A lone arginine stands out at this binding site, set on a strand among acidic and hydrophobic neighbours. The target is the C-terminal domain-containing protein of the GreA/GreB transcription elongation factor family from the Patescibacteria group, and its partner is a helical, 93-residue minibinder.

Target sequence: MNMATQTNDTVCLWDKVKVRMADGSIRELCVVQIDEADLQAGKISSESPVAQAILGAKAGEKKEYQVGDKKMVIEVLEIIKPNATP

Starting binder: SDEEDRKKIITIIELIYMGDPDLEKLEKRGNKEALERIEKQFQKLFKELIELIKEMKKEDPEAAKEVIDLINNEYDFPFFKEFIKELKKIVED

This is the structural model for those sequences.
Amino acid sequence: MNMATQTNDTVCLWDKVKVRMADGSIRELCVVQIDEADLQAGKISSESPVAQAILGAKAGEKKEYQVGDKKMVIEVLEIIKPNATP
Amino acid sequence: SDEEDRKKIITIIELIYMGDPDLEKLEKRGNKEALERIEKQFQKLFKELIELIKEMKKEDPEAAKEVIDLINNEYDFPFFKEFIKELKKIVED
Repeated sequence: MNMATQTNDTVCLWDKVKVRMADGSIRELCVVQIDEADLQAGKISSESPVAQAILGAKAGEKKEYQVGDKKMVIEVLEIIKPNATP
Repeated sequence: SDEEDRKKIITIIELIYMGDPDLEKLEKRGNKEALERIEKQFQKLFKELIELIKEMKKEDPEAAKEVIDLINNEYDFPFFKEFIKELKKIVED
């Protein structure tokens, strides 16, 4: 386990993550295990292309992921830890 | 308007891909409850797409055809064959 790459400044499982979608909309997502996925609750599978792109990303980073023949862009705006409020 | 409808359609497509519409991985896990939940959620999203496209066709059939062609050419939904059949019916009608 690499503790330096798994700190609170990067997207990890169970974090709430504000992202900007390709259409400009802002959504709150939570990366979860595949069995916990729930689209209505904003819980996306860690195995999805979107989740794979943002896991380990820092706030302010733009990531690309591929869906079929199309590249999509997602921007990580904010990472909200469950108990890390000021 | 067509621009608002296209934004709604793109938003729904992005939501579908956030959930990973390739259900093979989830299916292999054998968790039937999770699979049923996600399938129902995808089915609702696909139904919303169909209704939006049908309404778009009433106002601008050419724009609706362009959206259907985009979906068929740019995206792959192997576990949702009935959705693809519904799209083809809209074009033919």

Every structure and effect on binding here is computed, and none is measured. Each trial alters the parent sequence, meaning the best binder so far. Residues belong to the binder unless marked as the target's.

## Trial 1: Helix 2

Problem: Ala34 rests against target Asp35, and Arg37 hydrogen-bonds to the backbone of target Asp35 and Ala37. Is the Ala34→Gly, Arg37→His variant predicted to bind more tightly than the parent sequence?

Solution: No, less tightly. His37 keeps the backbone bonds, but Gly34 only grazes target Ile34, and Gln41 loses its bond to target Asp38. Glycine may offer too little surface and loosen the helix.

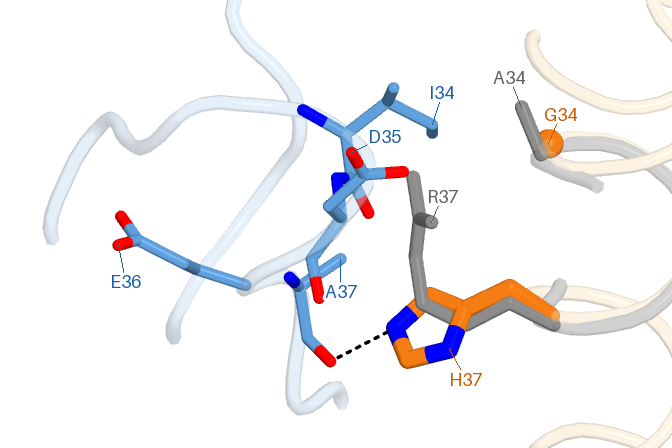
Arg37→His and Ala34→Gly near target Ile34, Asp35 and Ala37, with the old binder overlaid on the new pose, old side chains gray, new ones orange and target residues blue. Here and below, any dashes link polar atoms that lie close in one sampled model; a bond that most other predictions lack is treated as absent in the text.

## Trial 2: Helices 2 and 3

Problem: Arg37 bonds to the target's backbone, Ile38 touches target Ala37, and Glu74 lies against target Lys70. Do you think Arg37→Gln, Ile38→Trp and Glu74→Leu push predicted affinity up or down?

Solution: Far down, and no reliable binding arrangement emerges. Tryptophan may crowd the interface, while leucine gives up a charge that suits lysine.

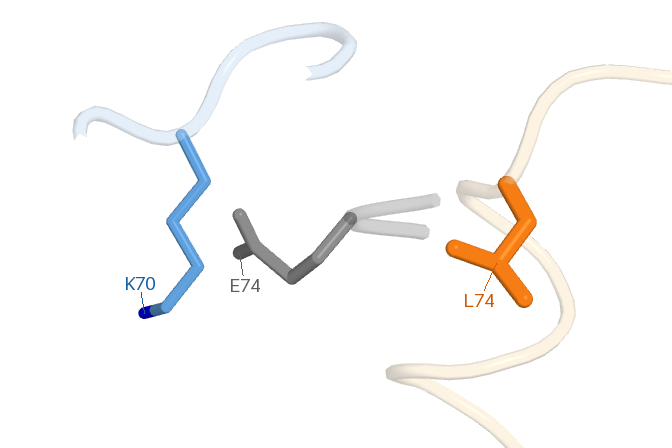
Glu74→Leu beside target Lys70, with the variant overlaid on the earlier pose.

## Trial 3: Positions 15, 25 and 26

Problem: In helix 1, Leu15 meets target Arg27, Lys25 target Glu47, and Leu26 target Ile34. Indicate whether Leu15→Asn, Lys25→His and Leu26→Ser raise, lower or preserve modelled binding.

Solution: They lower it sharply, leaving the binder's placement uncertain. Trading both leucines for small polar residues probably removes hydrophobic surface the interface needs.

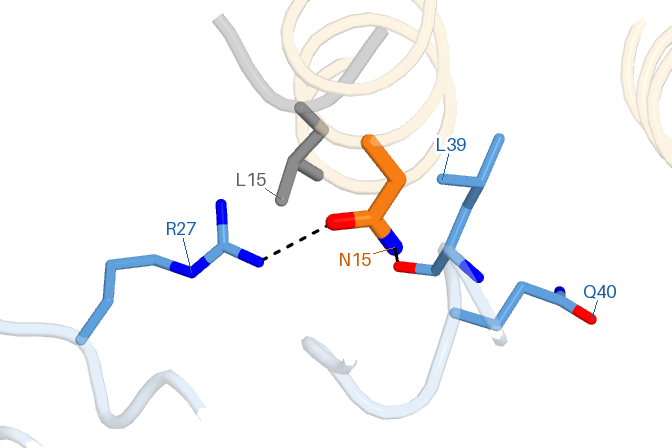
Leu15→Asn near target Arg27, Leu39 and Gln40.

## Trial 4: Positions 14, 17 and 25

Problem: Along helix 1, Glu14 touches target Met21 and Met72, close to target Asp23. Tyr17 contacts target Val67, and Lys25 target Glu47. With Glu14→Asn, Tyr17→Glu and Lys25→Ile, is binding expected to be tighter?

Solution: Yes, it is, and this becomes the parent sequence. The binder shifts: Asn14 hydrogen-bonds to target Ser25, Ile25 reaches target Ile34 as well as Glu47, and Glu17 only brushes the surface. Relieving the repulsion with target Asp23 plausibly helps, though the credit cannot be divided.

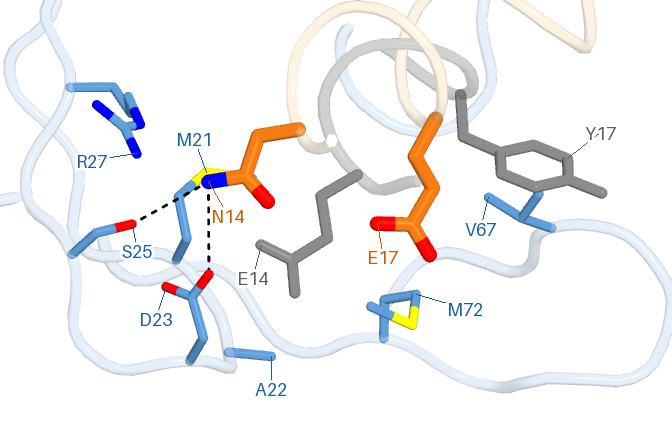
Glu14→Asn and Tyr17→Glu among target Met21, Asp23, Ser25, Val67 and Met72.

## Trial 5: Early helix 1

Problem: Lys7 skims target Arg27, Thr11 hydrogen-bonds to it, and Leu15 now sits against target Leu39. Tell me whether Lys7→Asp, Thr11→Lys and Leu15→Phe leave predicted binding better or worse.

Solution: Better, and all three carry forward. Asp7 forms a salt bridge with target Arg27, Lys11 lies along that arginine, and Asn14 gains a bond to it. Phe15 settles against target Leu29, Gly42 and Ile44. Complementary charge and fuller hydrophobic packing may both contribute.

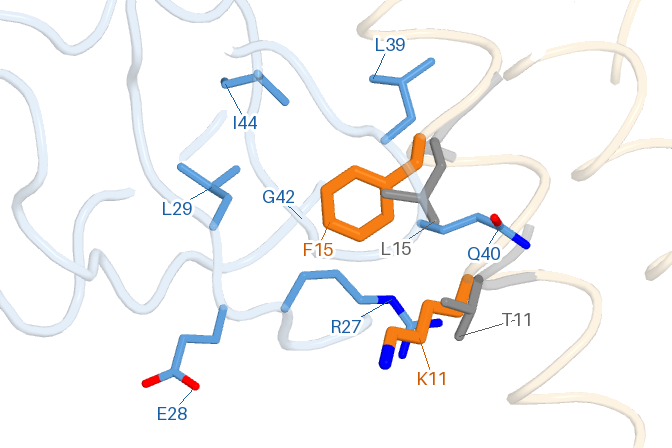
Leu15→Phe and Thr11→Lys with target Arg27, Leu29, Leu39, Gly42 and Ile44.

## Trial 6: Positions 10 and 34

Problem: Ile10 in helix 1 grazes target Asp23 and Arg27, while Ala34 in helix 2 now has no stable partner. Are Ile10→Leu and Ala34→Leu predicted to harm or help the complex?

Solution: They help, and both join the parent sequence. Leu10 remains peripheral, but Leu34 reaches target Ile34 and Asp35, so its added surface is the likelier cause. Elsewhere, Glu17 gains a hydrogen bond to target Tyr65, and Pro21 meets target Val67.

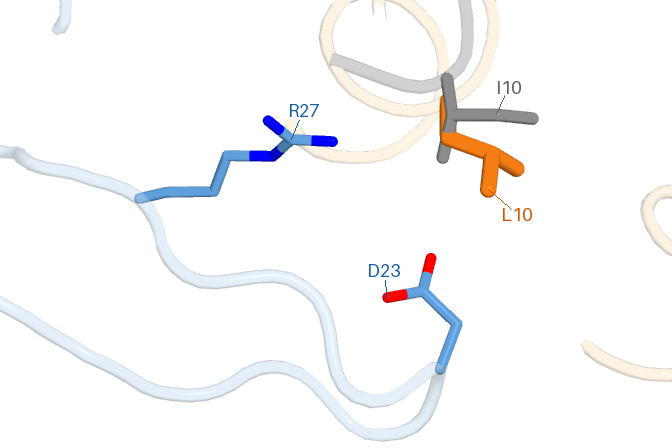
Ile10→Leu near target Asp23 and Arg27.

## Trial 7: Helix 4

Problem: Glu82 and Glu92 make no lasting contact with the target. Does the Glu82→Lys, Glu92→Asn variant bind more tightly than the parent sequence in the prediction?

Solution: No, less tightly. Neither new residue engages the target, yet Asp76 and Pro78 lose their packing against target Gly68 and Val67, respectively. The contacts do not explain this distant effect.

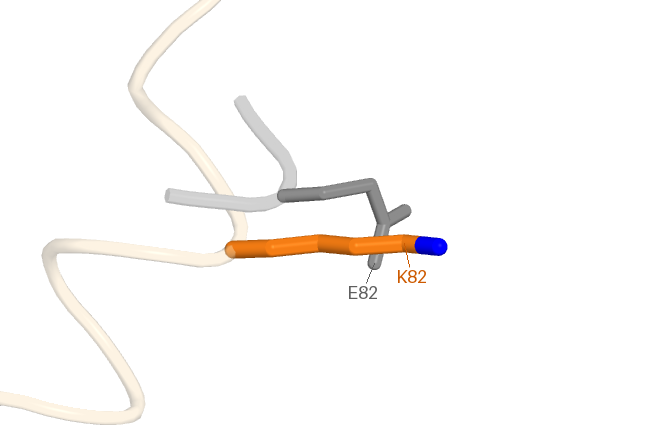
Glu82→Lys, with no target residue near enough to draw.

## Trial 8: Positions 20 and 51

Problem: Asp20 in helix 1 and Glu51 in helix 2 have no regular target partners. In your opinion, do Asp20→Asn and Glu51→Lys move computed affinity up or down?

Solution: Down. Both positions stay unengaged. Glu74 gains a salt bridge to target Lys70, but Met18 slips from target Ile44 and Glu17 from target Met72. Why these substitutions cause this is unclear.

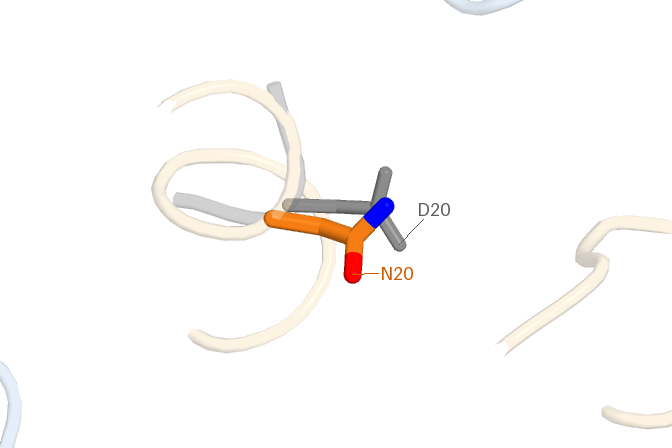
Asp20→Asn, with no target residue within drawing range.

## Trial 9: Positions 18, 21 and 46

Problem: In helix 1, Met18 nestles among target Met21, Leu29, Ile44 and Val50, and Pro21 touches target Pro49 and Val67. Phe46 in helix 2 has no steady target partner. Say whether Met18→Ile, Pro21→Glu and Phe46→Ala raise, lower or preserve predicted binding.

Solution: They lower it greatly. Ile18 misses target Leu29, Glu21 misses target Val67, and Glu17 parts from target Tyr65. Branched isoleucine probably lacks methionine's flexible reach, and losing Phe46 could weaken the binder's own fold.

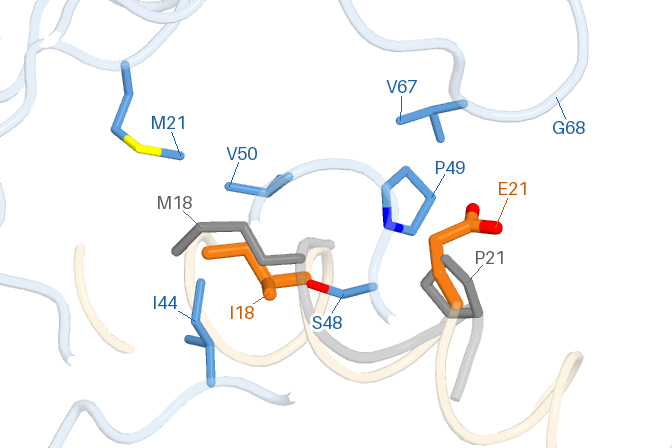
Met18→Ile and Pro21→Glu with target Met21, Ile44, Pro49, Val50 and Val67.

## Trial 10: Positions 18, 22 and 76

Problem: Met18 occupies its hydrophobic patch, and Asp22 touches target Ile34 and bonds to target Ser45. Loop residue Asp76 contacts target Gly68 and Lys70, bonding to the backbone of the like-charged target Asp69. Is tighter binding expected with Met18→Ile, Asp22→Leu and Asp76→Tyr?

Solution: No; it is far weaker, without a dependable bound structure. Leucine cannot make the serine bond, which may compound a poorer fit at position 18.

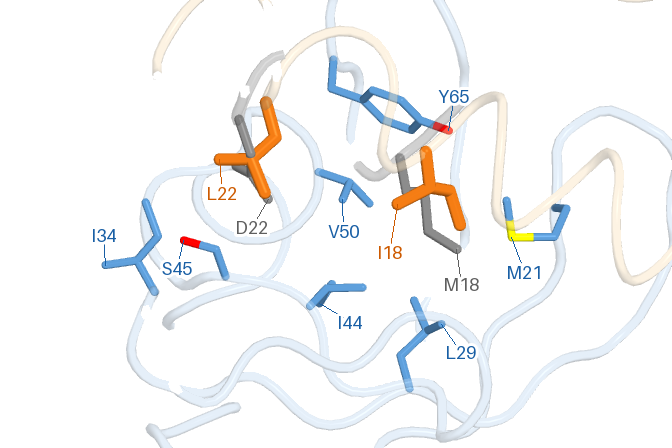
Met18→Ile and Asp22→Leu near target Met21, Leu29, Ile34, Ile44 and Ser45.

## Trial 11: Positions 7, 25 and 42

Problem: Asp7 pairs with target Arg27, Ile25 lies against target Glu47, and Phe42 in helix 2 touches target Leu39. Tell me whether Asp7→Asn, Ile25→Pro and Phe42→Ile make modelled binding better or worse.

Solution: Much worse. Asn7 keeps a backbone hydrogen bond to target Arg27 but loses the salt bridge. Ile42 still meets target Leu39. Pro25 disengages and may distort helix 1, where Phe15 and Asp22 also lose contacts.

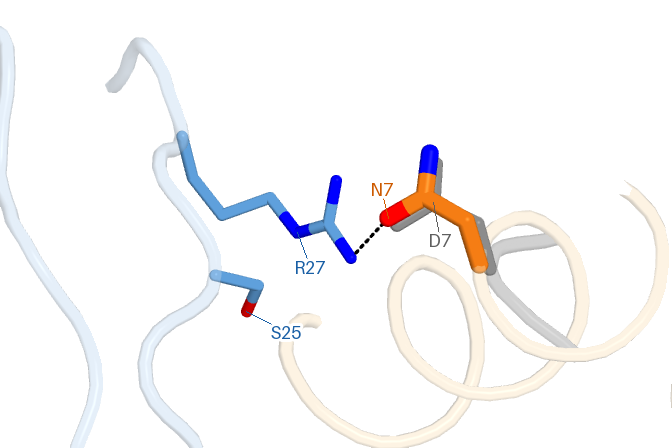
Asp7→Asn beside target Ser25 and Arg27.

## Trial 12: Positions 44 and 69

Problem: Lys44 in helix 2 just brushes target Gln40, and Asp69 in helix 3 has no stable target contact. Are Lys44→Gly and Asp69→Lys harmful or helpful in the computed complex?

Solution: Neither; they are roughly neutral, and the parent sequence stays. Neither replacement engages the target, so there is presumably little to gain or lose.

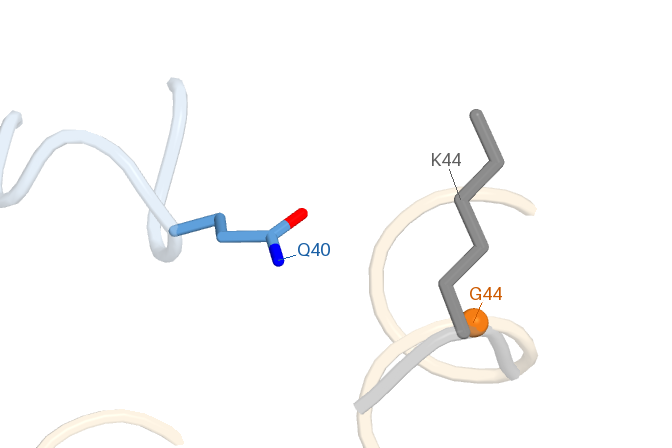
Lys44→Gly near target Gln40.

## Trial 13: Positions 17, 34 and 74

Problem: Glu17 bonds to target Tyr65 and touches target Met72. Leu34 covers target Ile34 and Asp35, while Glu74 skims target Lys70 and Met72. Is the Glu17→Tyr, Leu34→Ile, Glu74→Lys variant predicted to bind more tightly?

Solution: No, far less tightly. Tyr17 adds packing against target Val67 but loses the hydrogen bond, the binder's new Ile34 retains only target Asp35, and Lys74 stays marginal. Asp7 and Asn14 both release target Arg27, suggesting that helix 1 is displaced.

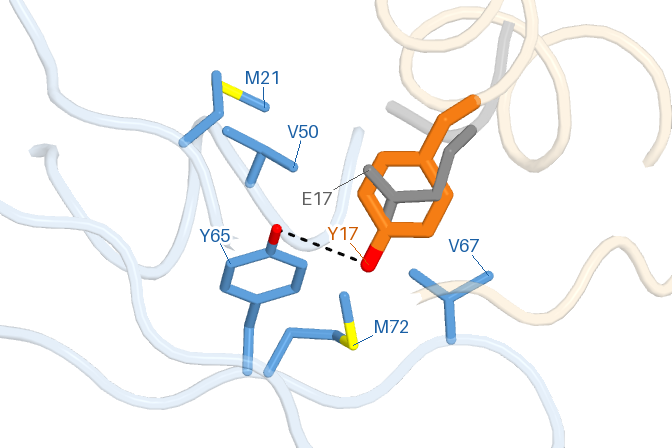
Glu17→Tyr among target Tyr65, Val67 and Met72.

## Trial 14: Positions 18, 29 and 75

Problem: Met18 fills its patch, and Arg29 in helix 1 forms a salt bridge with target Glu47. Loop residue Tyr75 bonds to target Asp23 and rests on target Met72. Which way do you think Met18→Ile, Arg29→Tyr and Tyr75→Lys push predicted affinity?

Solution: Steeply down, with no trustworthy placement. Giving up a salt bridge and an aromatic ring may both matter. Every Met18→Ile variant fares badly, though that substitution never appears alone.

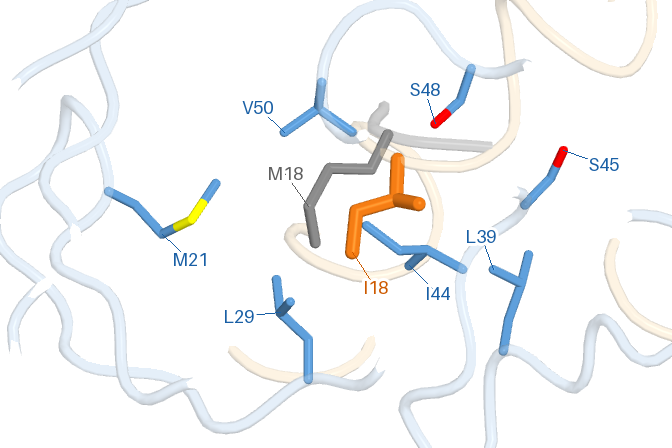
Met18→Ile amid target Met21, Leu29, Ile44 and Val50, with the variant overlaid on the earlier pose.

## Trial 15: End of helix 3 and its loop

Problem: Asn73 makes a backbone hydrogen bond with target Lys70, and Tyr75 engages target Asp23 and Met72. Indicate whether Asn73→Asp and Tyr75→Phe raise, lower or preserve expected binding.

Solution: They lower it severely, and the complex is poorly defined. Phenylalanine lacks the hydroxyl that probably bonds to target Asp23, while Asp73 adds negative charge facing an acid-rich site. Either could be responsible.

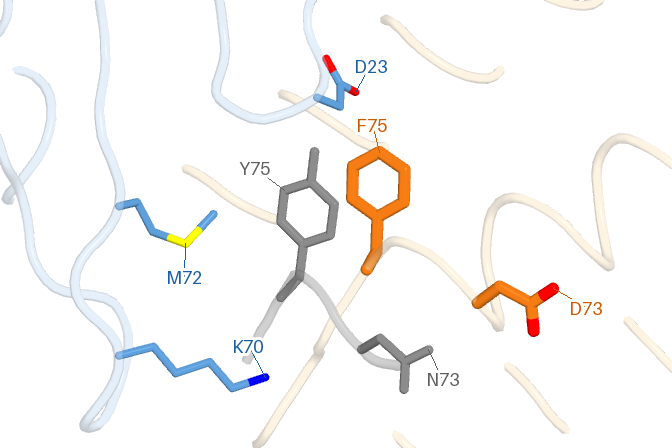
Tyr75→Phe and Asn73→Asp near target Asp23, Lys70 and Met72.

## Trial 16: Positions 10 and 26

Problem: In helix 1, Leu10 grazes target Asp23 and Arg27, and Leu26 leans on target Ile34. With Leu10→Ala and Leu26→Ile, does the modelled binder hold the target more tightly?

Solution: No; binding is weaker. Both positions keep their partners, but Met18 loses target Ile44 and Leu34 loses target Ile34. The altered shapes may subtly reseat the helices.

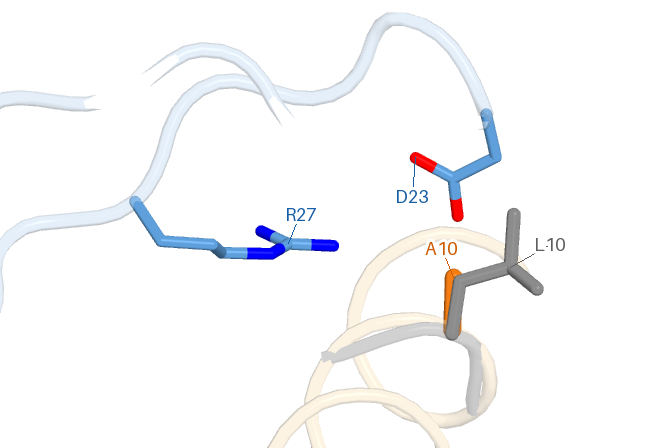
Leu10→Ala near target Asp23 and Arg27.

## What the target asks of a binder

The best design comes from trial 6 and is predicted to bind far better than the start, with a confidently modelled interface. It carries Lys7→Asp, Ile10→Leu, Thr11→Lys, Glu14→Asn, Leu15→Phe, Tyr17→Glu, Lys25→Ile and Ala34→Leu.

Final binder: SDEEDRDKILKIINFIEMGDPDLEILEKRGNKELLERIEKQFQKLFKELIELIKEMKKEDPEAAKEVIDLINNEYDFPFFKEFIKELKKIVED

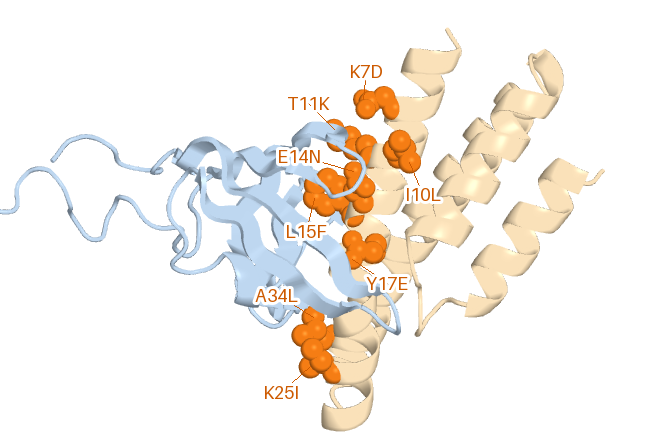
The final complex, with the target pale blue, the binder pale orange and side chains that differ from the start as orange spheres.

Because substitutions come in groups, these preferences are inferences. The predictions favor a helix 1 with an acid at position 7 for target Arg27, and a neutral amide at 14 for target Asp23, Ser25 and Arg27. They favor aromatic Phe15 and flexible Met18 on the hydrophobic patch around target Leu29 and Ile44, and leucines at 26 and 34 against target Ile34. Around this centre, Glu17 bonds to target Tyr65, Asp22 to target Ser45, Arg29 to target Glu47 and Tyr75 to target Asp23.

The predictions argue against an acid at 14, small polar residues at 15 and 26, isoleucine at 18, proline at 25 and losing the tyrosine at 75. They also favor caution away from the interface, where removing acidic residues can accompany weaker modelled binding.